# Nanobody variants against a DUF72 domain-containing protein

Target, a DUF72 domain-containing protein from a Chloroflexota bacterium: MLPDDRLAVEFRNATWMSERNRAETLSFLGEHGLIYVSVDEPQGFPSSIPPVAAVTNDALAIVRFHGRNAENWKKPGLTAAERFDYSYKKKELEEWLPKIREMAERAKEIHLLMNNCYGDKAVNNAAELAKLLD

Starting nanobody, numbered sequentially like the target: DVQLVESGGGLVQPGGSLRLSCAASESISPGSMMAWYRQGPGEQRELVAVITPKKILIYADSVKGRFTISRDNAKNMVYLLMSNLRPEDTAVYYCNRARKGPWGQGTQVTVSS

Modelled complex:
Amino acid sequence: MLPDDRLAVEFRNATWMSERNRAETLSFLGEHGLIYVSVDEPQGFPSSIPPVAAVTNDALAIVRFHGRNAENWKKPGLTAAERFDYSYKKKELEEWLPKIREMAERAKEIHLLMNNCYGDKAVNNAAELAKLLD
Amino acid sequence: DVQLVESGGGLVQPGGSLRLSCAASESISPGSMMAWYRQGPGEQRELVAVITPKKILIYADSVKGRFTISRDNAKNMVYLLMSNLRPEDTAVYYCNRARKGPWGQGTQVTVSS
């Protein structure tokens, strides 16, 4: 059951989660019960949020997987499917296992949102991730 | 051999709700992963939701906040609560143990005004 009044924040500017600003940003979200949306996405852009896993609300934690298609990240004229066209490798998903397990010790429920949606890539990666978490 | 039977589909107006059920012929292990998939007309089958034994839920981004997967091990049931339904949710919905295998008949959901 998801409470209707939960607010989740996904940042689009790397400055919010720079090493300098990270602790203050997460503390602010936690103080207000806001859910930090942890993300996996291409790195090296001003919009790129580092793949820091954090729990700022003990009822729910969220991780969103956008794929790592740096070539398409800022390309104009793409559909969402084309922009997020990426198939995660097993090792890339394995990077998230210790992070997700630590989040599970802090939050009552964890949602993993698959947004790498070209063809059947999200389906295959979700199944692989579920198997790895087993 | 566990048989999985989907039910609860139907015709509903946009904004409406449905609860789909997946009945198992025998006990589903609490350690089992269970999933819902859907296939719209002329479309590829896509993952909707996965429930794992460790309070970890996986959702397709397109259904976040609208669909909830749950399970009742005492009744050998898995559910998909769908709310705020949209025409693009129209599809045949399938329940499966989160590994691909033979698909059942599914249950049709039609969202139309």

Nothing was measured at the bench; all structures and effects on binding are computed predictions.

## CDR3 beside the target helix

The first variant changed R to L at position 99 in the binder's CDR3, where the arginine had no lasting target contact. The change was predicted to be harmless. The leucine lay against the target's helical V123 and A127, a chemically reasonable match that brought no clear gain, so the starting design remained the incumbent.

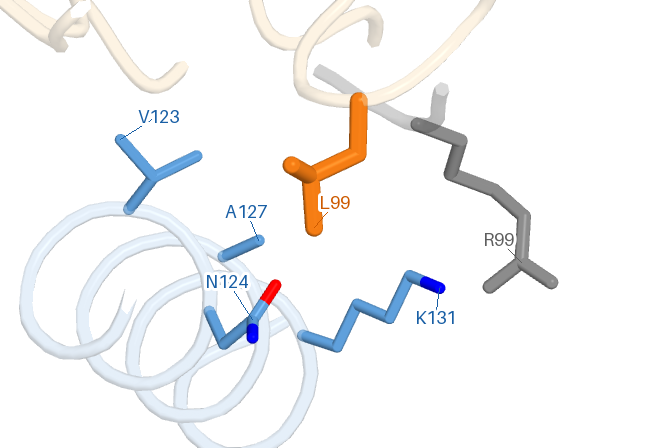
R to L at position 99 near target V123, N124, A127 and K131, with the old side chain gray, the new one orange and the target blue. Only one of the repeated predictions is pictured each time, with dashes for its possible hydrogen bonds; the discussion ignores those that don't recur across predictions.

## CDR2 along the target strand

The binder's L57, in CDR2, rested against target E109 and H111 while its backbone hydrogen-bonded to I110 and L112. Changing L to G at position 57 was computed to be unfavorable. Glycine kept only the L112 bond, and binder K55 lost its hold on target A104 and A107, although binder I58 reached A126 and L129. Lost side-chain packing and a more flexible backbone probably loosened the pairing of the strands. The variant was dropped.

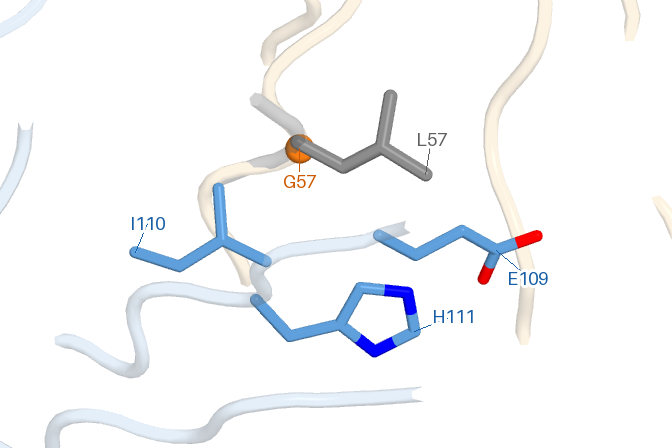
L to G at position 57, with target E109, I110 and H111.

Next came P to A at position 53 with Y to D at position 59. The proline had only grazed target D134, whereas the tyrosine covered H111 and L113 and made backbone bonds to L112 and M114. The pair was predicted to destabilize the complex severely and was discarded. No reliable binding arrangement emerged. Replacing an aromatic ring with a short, charged group beside L113 was the likelier cause, though the changes were not separated.

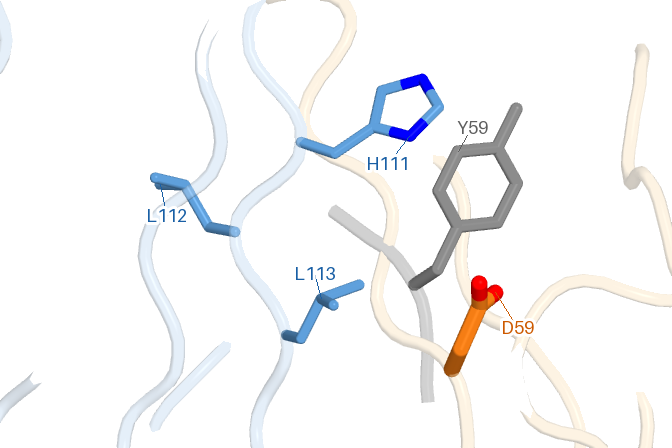
Y to D at position 59, with target H111, L112 and L113.

Another variant changed L to I at position 57, the residue lying across target E109 and H111. This was computed to be neutral, and the incumbent stayed. Isoleucine preserved those contacts and the backbone bonds, and binder I58 picked up A126. A similarly sized hydrophobic side chain that suits strands could apparently do the same job.

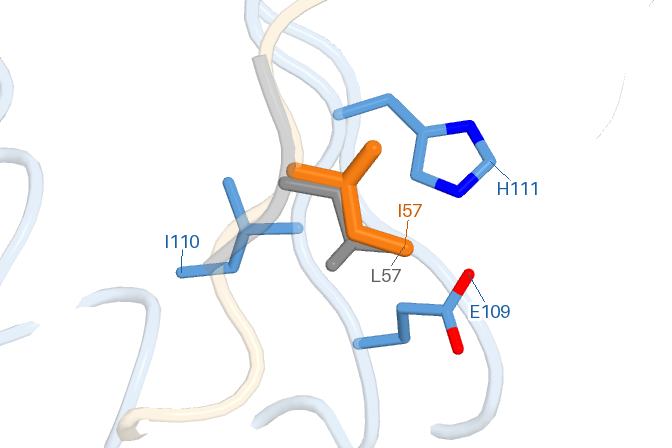
L to I at position 57, with target E109, I110 and H111.

I to T at position 56 was combined with K to R at position 100. The isoleucine had nestled among target I110, L112 and L133, while the CDR3 lysine only brushed N124. Together the changes were predicted to be harmful and were not kept. Threonine lost I110 and arginine found no stable partner, although binder L47 gained M114 and A126, and I58 also reached A126. A smaller, more polar residue plausibly suited the hydrophobic patch less well, but the arginine could not be cleared of blame.

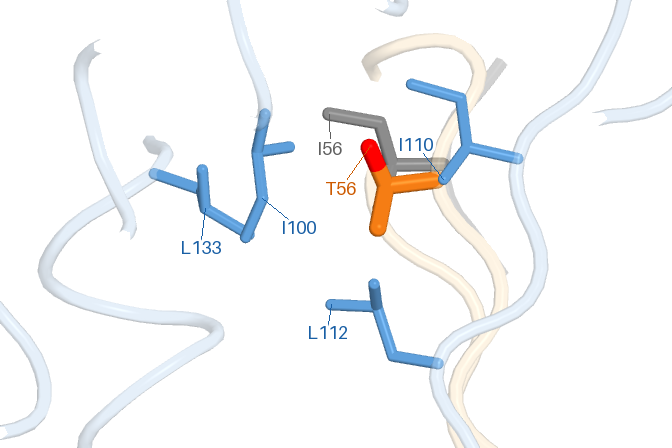
I to T at position 56, with target I100, I110, L112 and L133.

The next variant paired G to S at position 31, a CDR1 site in marginal contact with target D134, with L to M at position 57, over E109 and H111. The predicted effect was negligible, leaving the incumbent in place. Serine stayed as peripheral as glycine, and methionine reproduced the leucine's contacts, consistent with that site accepting different nonpolar shapes.

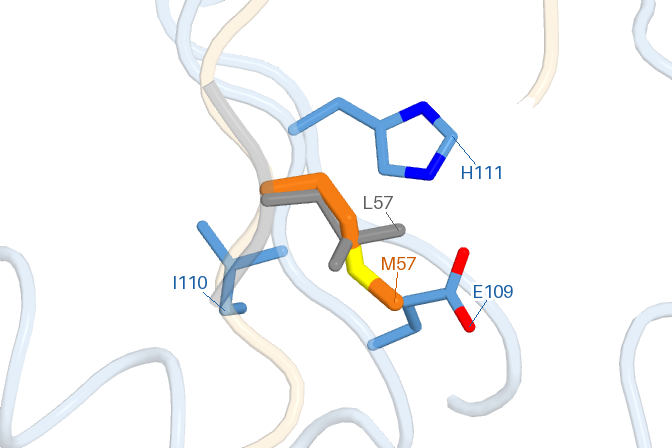
L to M at position 57, with target E109, I110 and H111.

I to L at position 58 was then tried with Y to I at position 59. The binder's I58 had sat between the target's strand and helix, touching L112, M114 and A130, and Y59 had lain over H111 and L113. This combination was computed to be strongly unfavorable and was set aside. It could not be placed on the target with confidence. Both replacements were hydrophobic, so shape probably mattered at one or both sites.

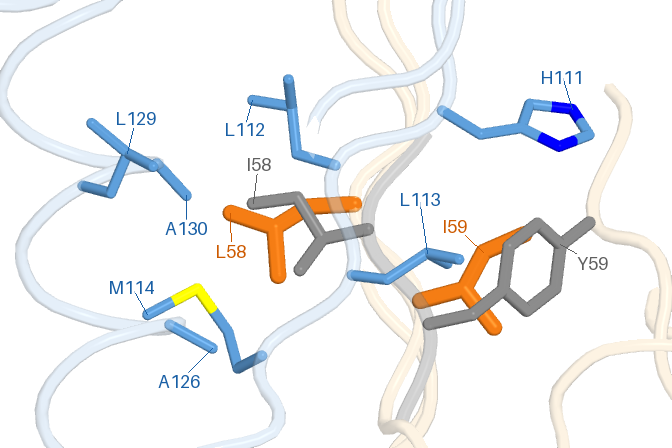
I to L at position 58 and Y to I at position 59, with target H111, L112, L113, M114, A126, L129 and A130.

## The target helix and neighboring strand

One variant changed M to K at position 33 and A to L at position 98. The CDR1 methionine had leaned on target A130 and K131, and the CDR3 alanine had scarcely reached A127. The pair was predicted to stabilize the complex and became the incumbent. K33 kept A130, hydrogen-bonded to the backbone of L133 and formed a salt bridge with D134, while L98 also settled against A130. Charge pairing beyond the helix and fuller cover of its small alanine could each have helped; neither was tested alone. Binder K55 lost its contacts with A104 and A107, suggesting that these were not indispensable.

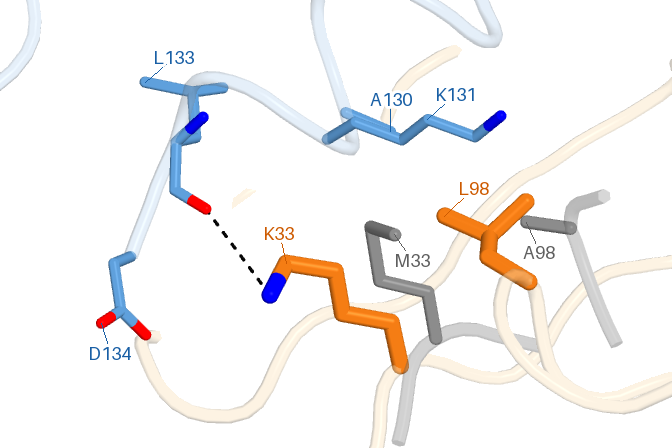
M to K at position 33 and A to L at position 98, with target A130, K131, L133 and D134.

On this incumbent, L to P at position 57 replaced the residue that touched target E109 and H111 and bonded to I110 and L112. The change was predicted to be harmful and was rejected. Only the L112 bond survived, and binder K55 also lost its backbone bond to I110. New contacts from binder K33 to K131 and from T52 to A130 did not compensate. Proline has no backbone NH to donate and fits strands poorly, which probably disrupted the pairing.

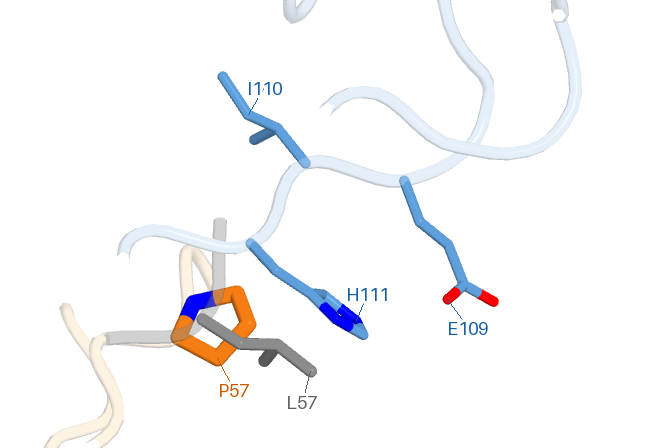
L to P at position 57, with target E109, I110 and H111.

The binder's T52, in CDR2, had no persistent target contact. A change of T to V at position 52 was computed to be favorable, and this variant took over as the incumbent. Valine met target A130, and binder K55 gained a contact with K108. Because valine is nearly threonine's shape, with a methyl in place of the hydroxyl, the gain likely came from offering the alanine a nonpolar neighbor.

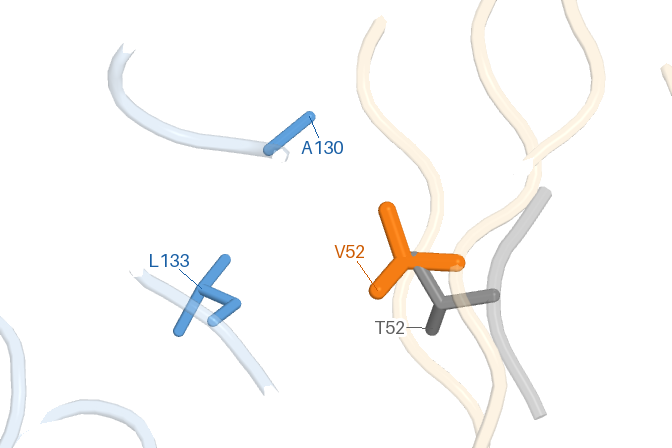
T to V at position 52, with target A130 and L133.

## CDR2 and its surroundings

L to M at position 57 was now tested alone, where leucine still lay against target E109 and H111. It was predicted to be harmless, and the incumbent was unchanged. Methionine maintained the same packing and backbone bonds, while binder K55 additionally touched E109. The two side chains again appeared interchangeable.

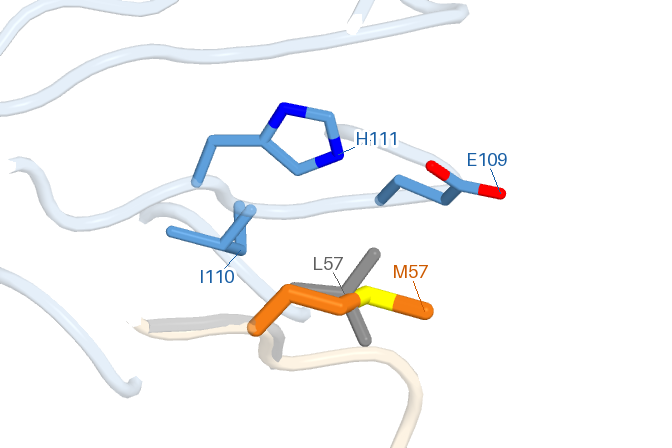
L to M at position 57, with target E109, I110 and H111.

A further variant combined I to L at position 58 with Y to R at position 59, replacing the residues that touched target L112, M114 and A130, and H111 and L113, respectively. The computed result was highly unfavorable, so it was abandoned. No dependable complex was modelled. Arginine may have been a poor substitute for the ring, but this variant shared L58 with the earlier I59 variant, so the leucine could also have been responsible.

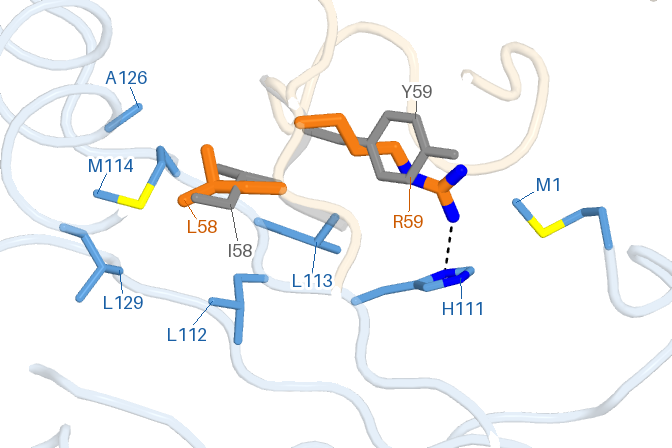
I to L at position 58 and Y to R at position 59, with target M1, H111, L112, L113, M114, A126 and L129.

L to Y at position 57 was paired with Y to N at position 59. Both original side chains had touched target H111, with the leucine also on E109 and the tyrosine on L113. The variant was predicted to destabilize the complex greatly and was not retained. Y57 kept the leucine's contacts, and N59 kept its backbone bonds and L113 but lost H111. Binder D61 lost its salt bridge to target R64, binder K64 moved away from that arginine, and I56 left L133. Binder V50, K55 and I56 gained A130, E109 and A104, respectively. Removing the ring at 59 may have shifted the strand, though added bulk at 57 could have contributed.

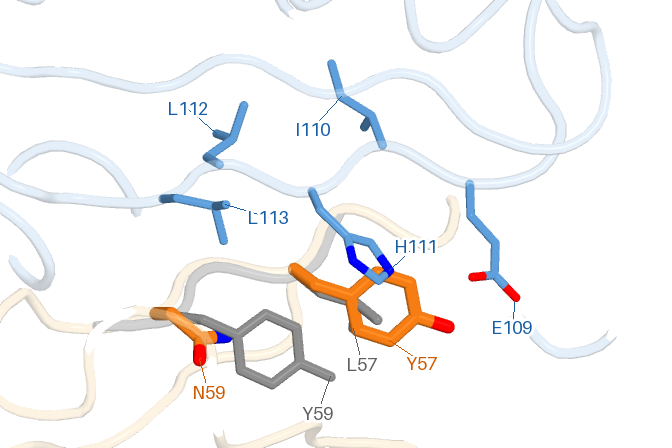
L to Y at position 57 and Y to N at position 59, with target E109, I110, H111, L112 and L113.

Another variant carried I to Y at position 56 and L to D at position 57. In the incumbent, I56 touched target L112 and L133, and L57 spanned E109 and H111. These changes were predicted to be very harmful and were dropped. Y56 reached target I100, A104 and I110 and kept L133, but lost L112; binder K55 also touched A104. D57 retained H111 and the backbone bonds but placed a negative charge beside E109. Repulsion was a plausible cause, as was a ring too large for position 56.

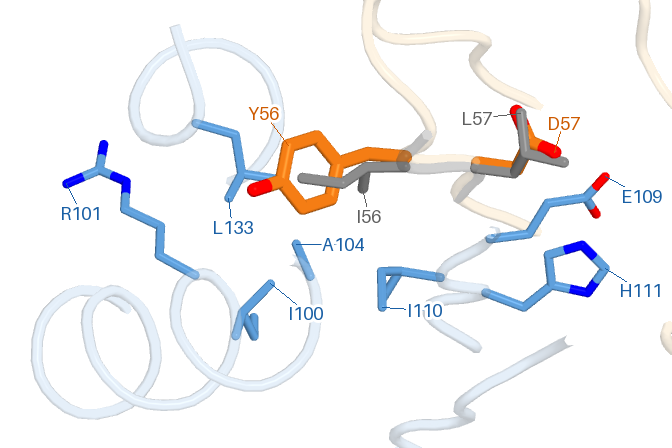
I to Y at position 56 and L to D at position 57, with target I100, R101, A104, E109, I110, H111 and L133.

P to N at position 53, where proline now had no regular target contact, was combined with L to M at position 57, over E109 and H111. The pair was predicted to be helpful and became the incumbent. N53 only skimmed target D134, M57 preserved the leucine's contacts, and binder K55 traded K108 for A104. Since methionine alone had been neutral on the same background, the gain pointed to asparagine or to the combination. The contacts did not explain it, though removing proline may have let the loop relax.

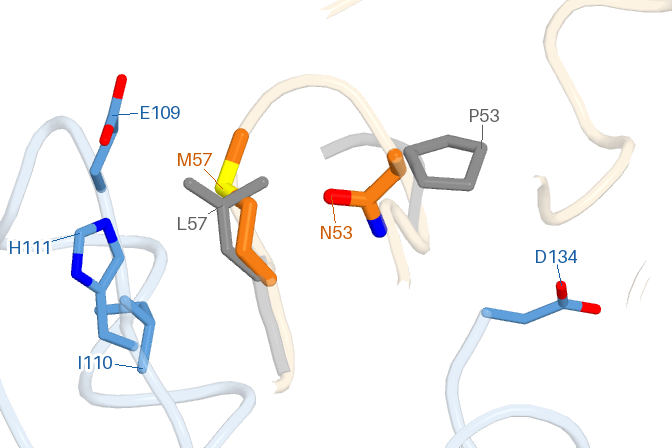
L to M at position 57 and P to N at position 53, with target E109, I110, H111 and D134.

K to R at position 55 came with R to S at position 99. The lysine had rested on target A104 and hydrogen-bonded to the backbones of A104, A107 and I110, while the arginine had come to touch A127. The variant was computed to be neutral, so the incumbent stood. R55 reproduced the lysine's interactions, S99 lost A127, and binder L98 gained K131. Either long, basic side chain seemed able to serve at 55, and position 99 again appeared to matter little.

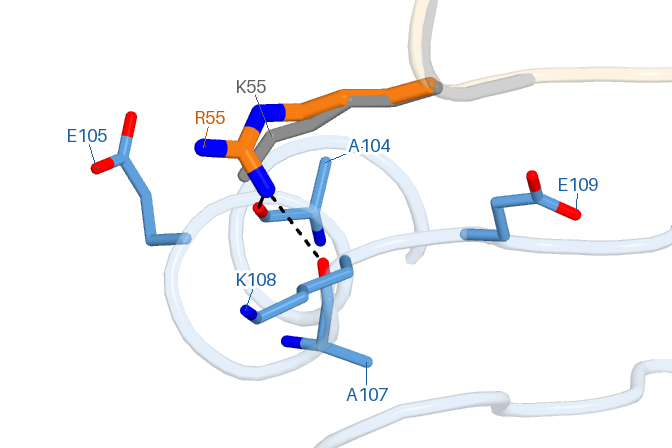
K to R at position 55, with target A104, E105, A107, K108 and E109.

## The assembled complex

The best design carried M to K at position 33, T to V at 52, P to N at 53, L to M at 57 and A to L at 98. It was computed to be far more favorable than the start, with a confidently modelled interface.

Its sequence: DVQLVESGGGLVQPGGSLRLSCAASESISPGSKMAWYRQGPGEQRELVAVIVNKKIMIYADSVKGRFTISRDNAKNMVYLLMSNLRPEDTAVYYCNRLRKGPWGQGTQVTVSS

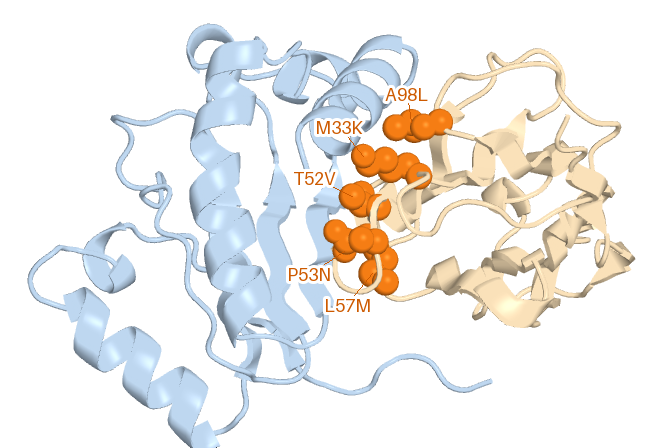
The whole final complex, with the target pale blue, the binder pale orange and the side chains that differ from the start as orange spheres.

## What the target wants

The predictions favored a binder whose CDR2 paired with the target strand from I110 to M114, through backbone bonds at positions 55, 57, 59 and 61. Along it, they favored lysine or arginine at 55, isoleucine at 56 and 58 facing the hydrophobic surface around L112, leucine, isoleucine or methionine at 57, and tyrosine at 59 over H111 and L113. Binder D61 supplied a salt bridge to target R64, but was never varied.

At the helix, the predictions favored nonpolar cover for target A130, most clearly valine at 52. Leucine at 98 and a lysine at 33 reaching D134 were favored as a pair. Asparagine at 53 was favored alongside M57, while positions 31 and 99 appeared tolerant.

The predictions argued against glycine or proline at 57. They also cautioned against an acid beside target E109, threonine or tyrosine at 56, and replacing I58 or Y59, although that evidence came entirely from paired changes.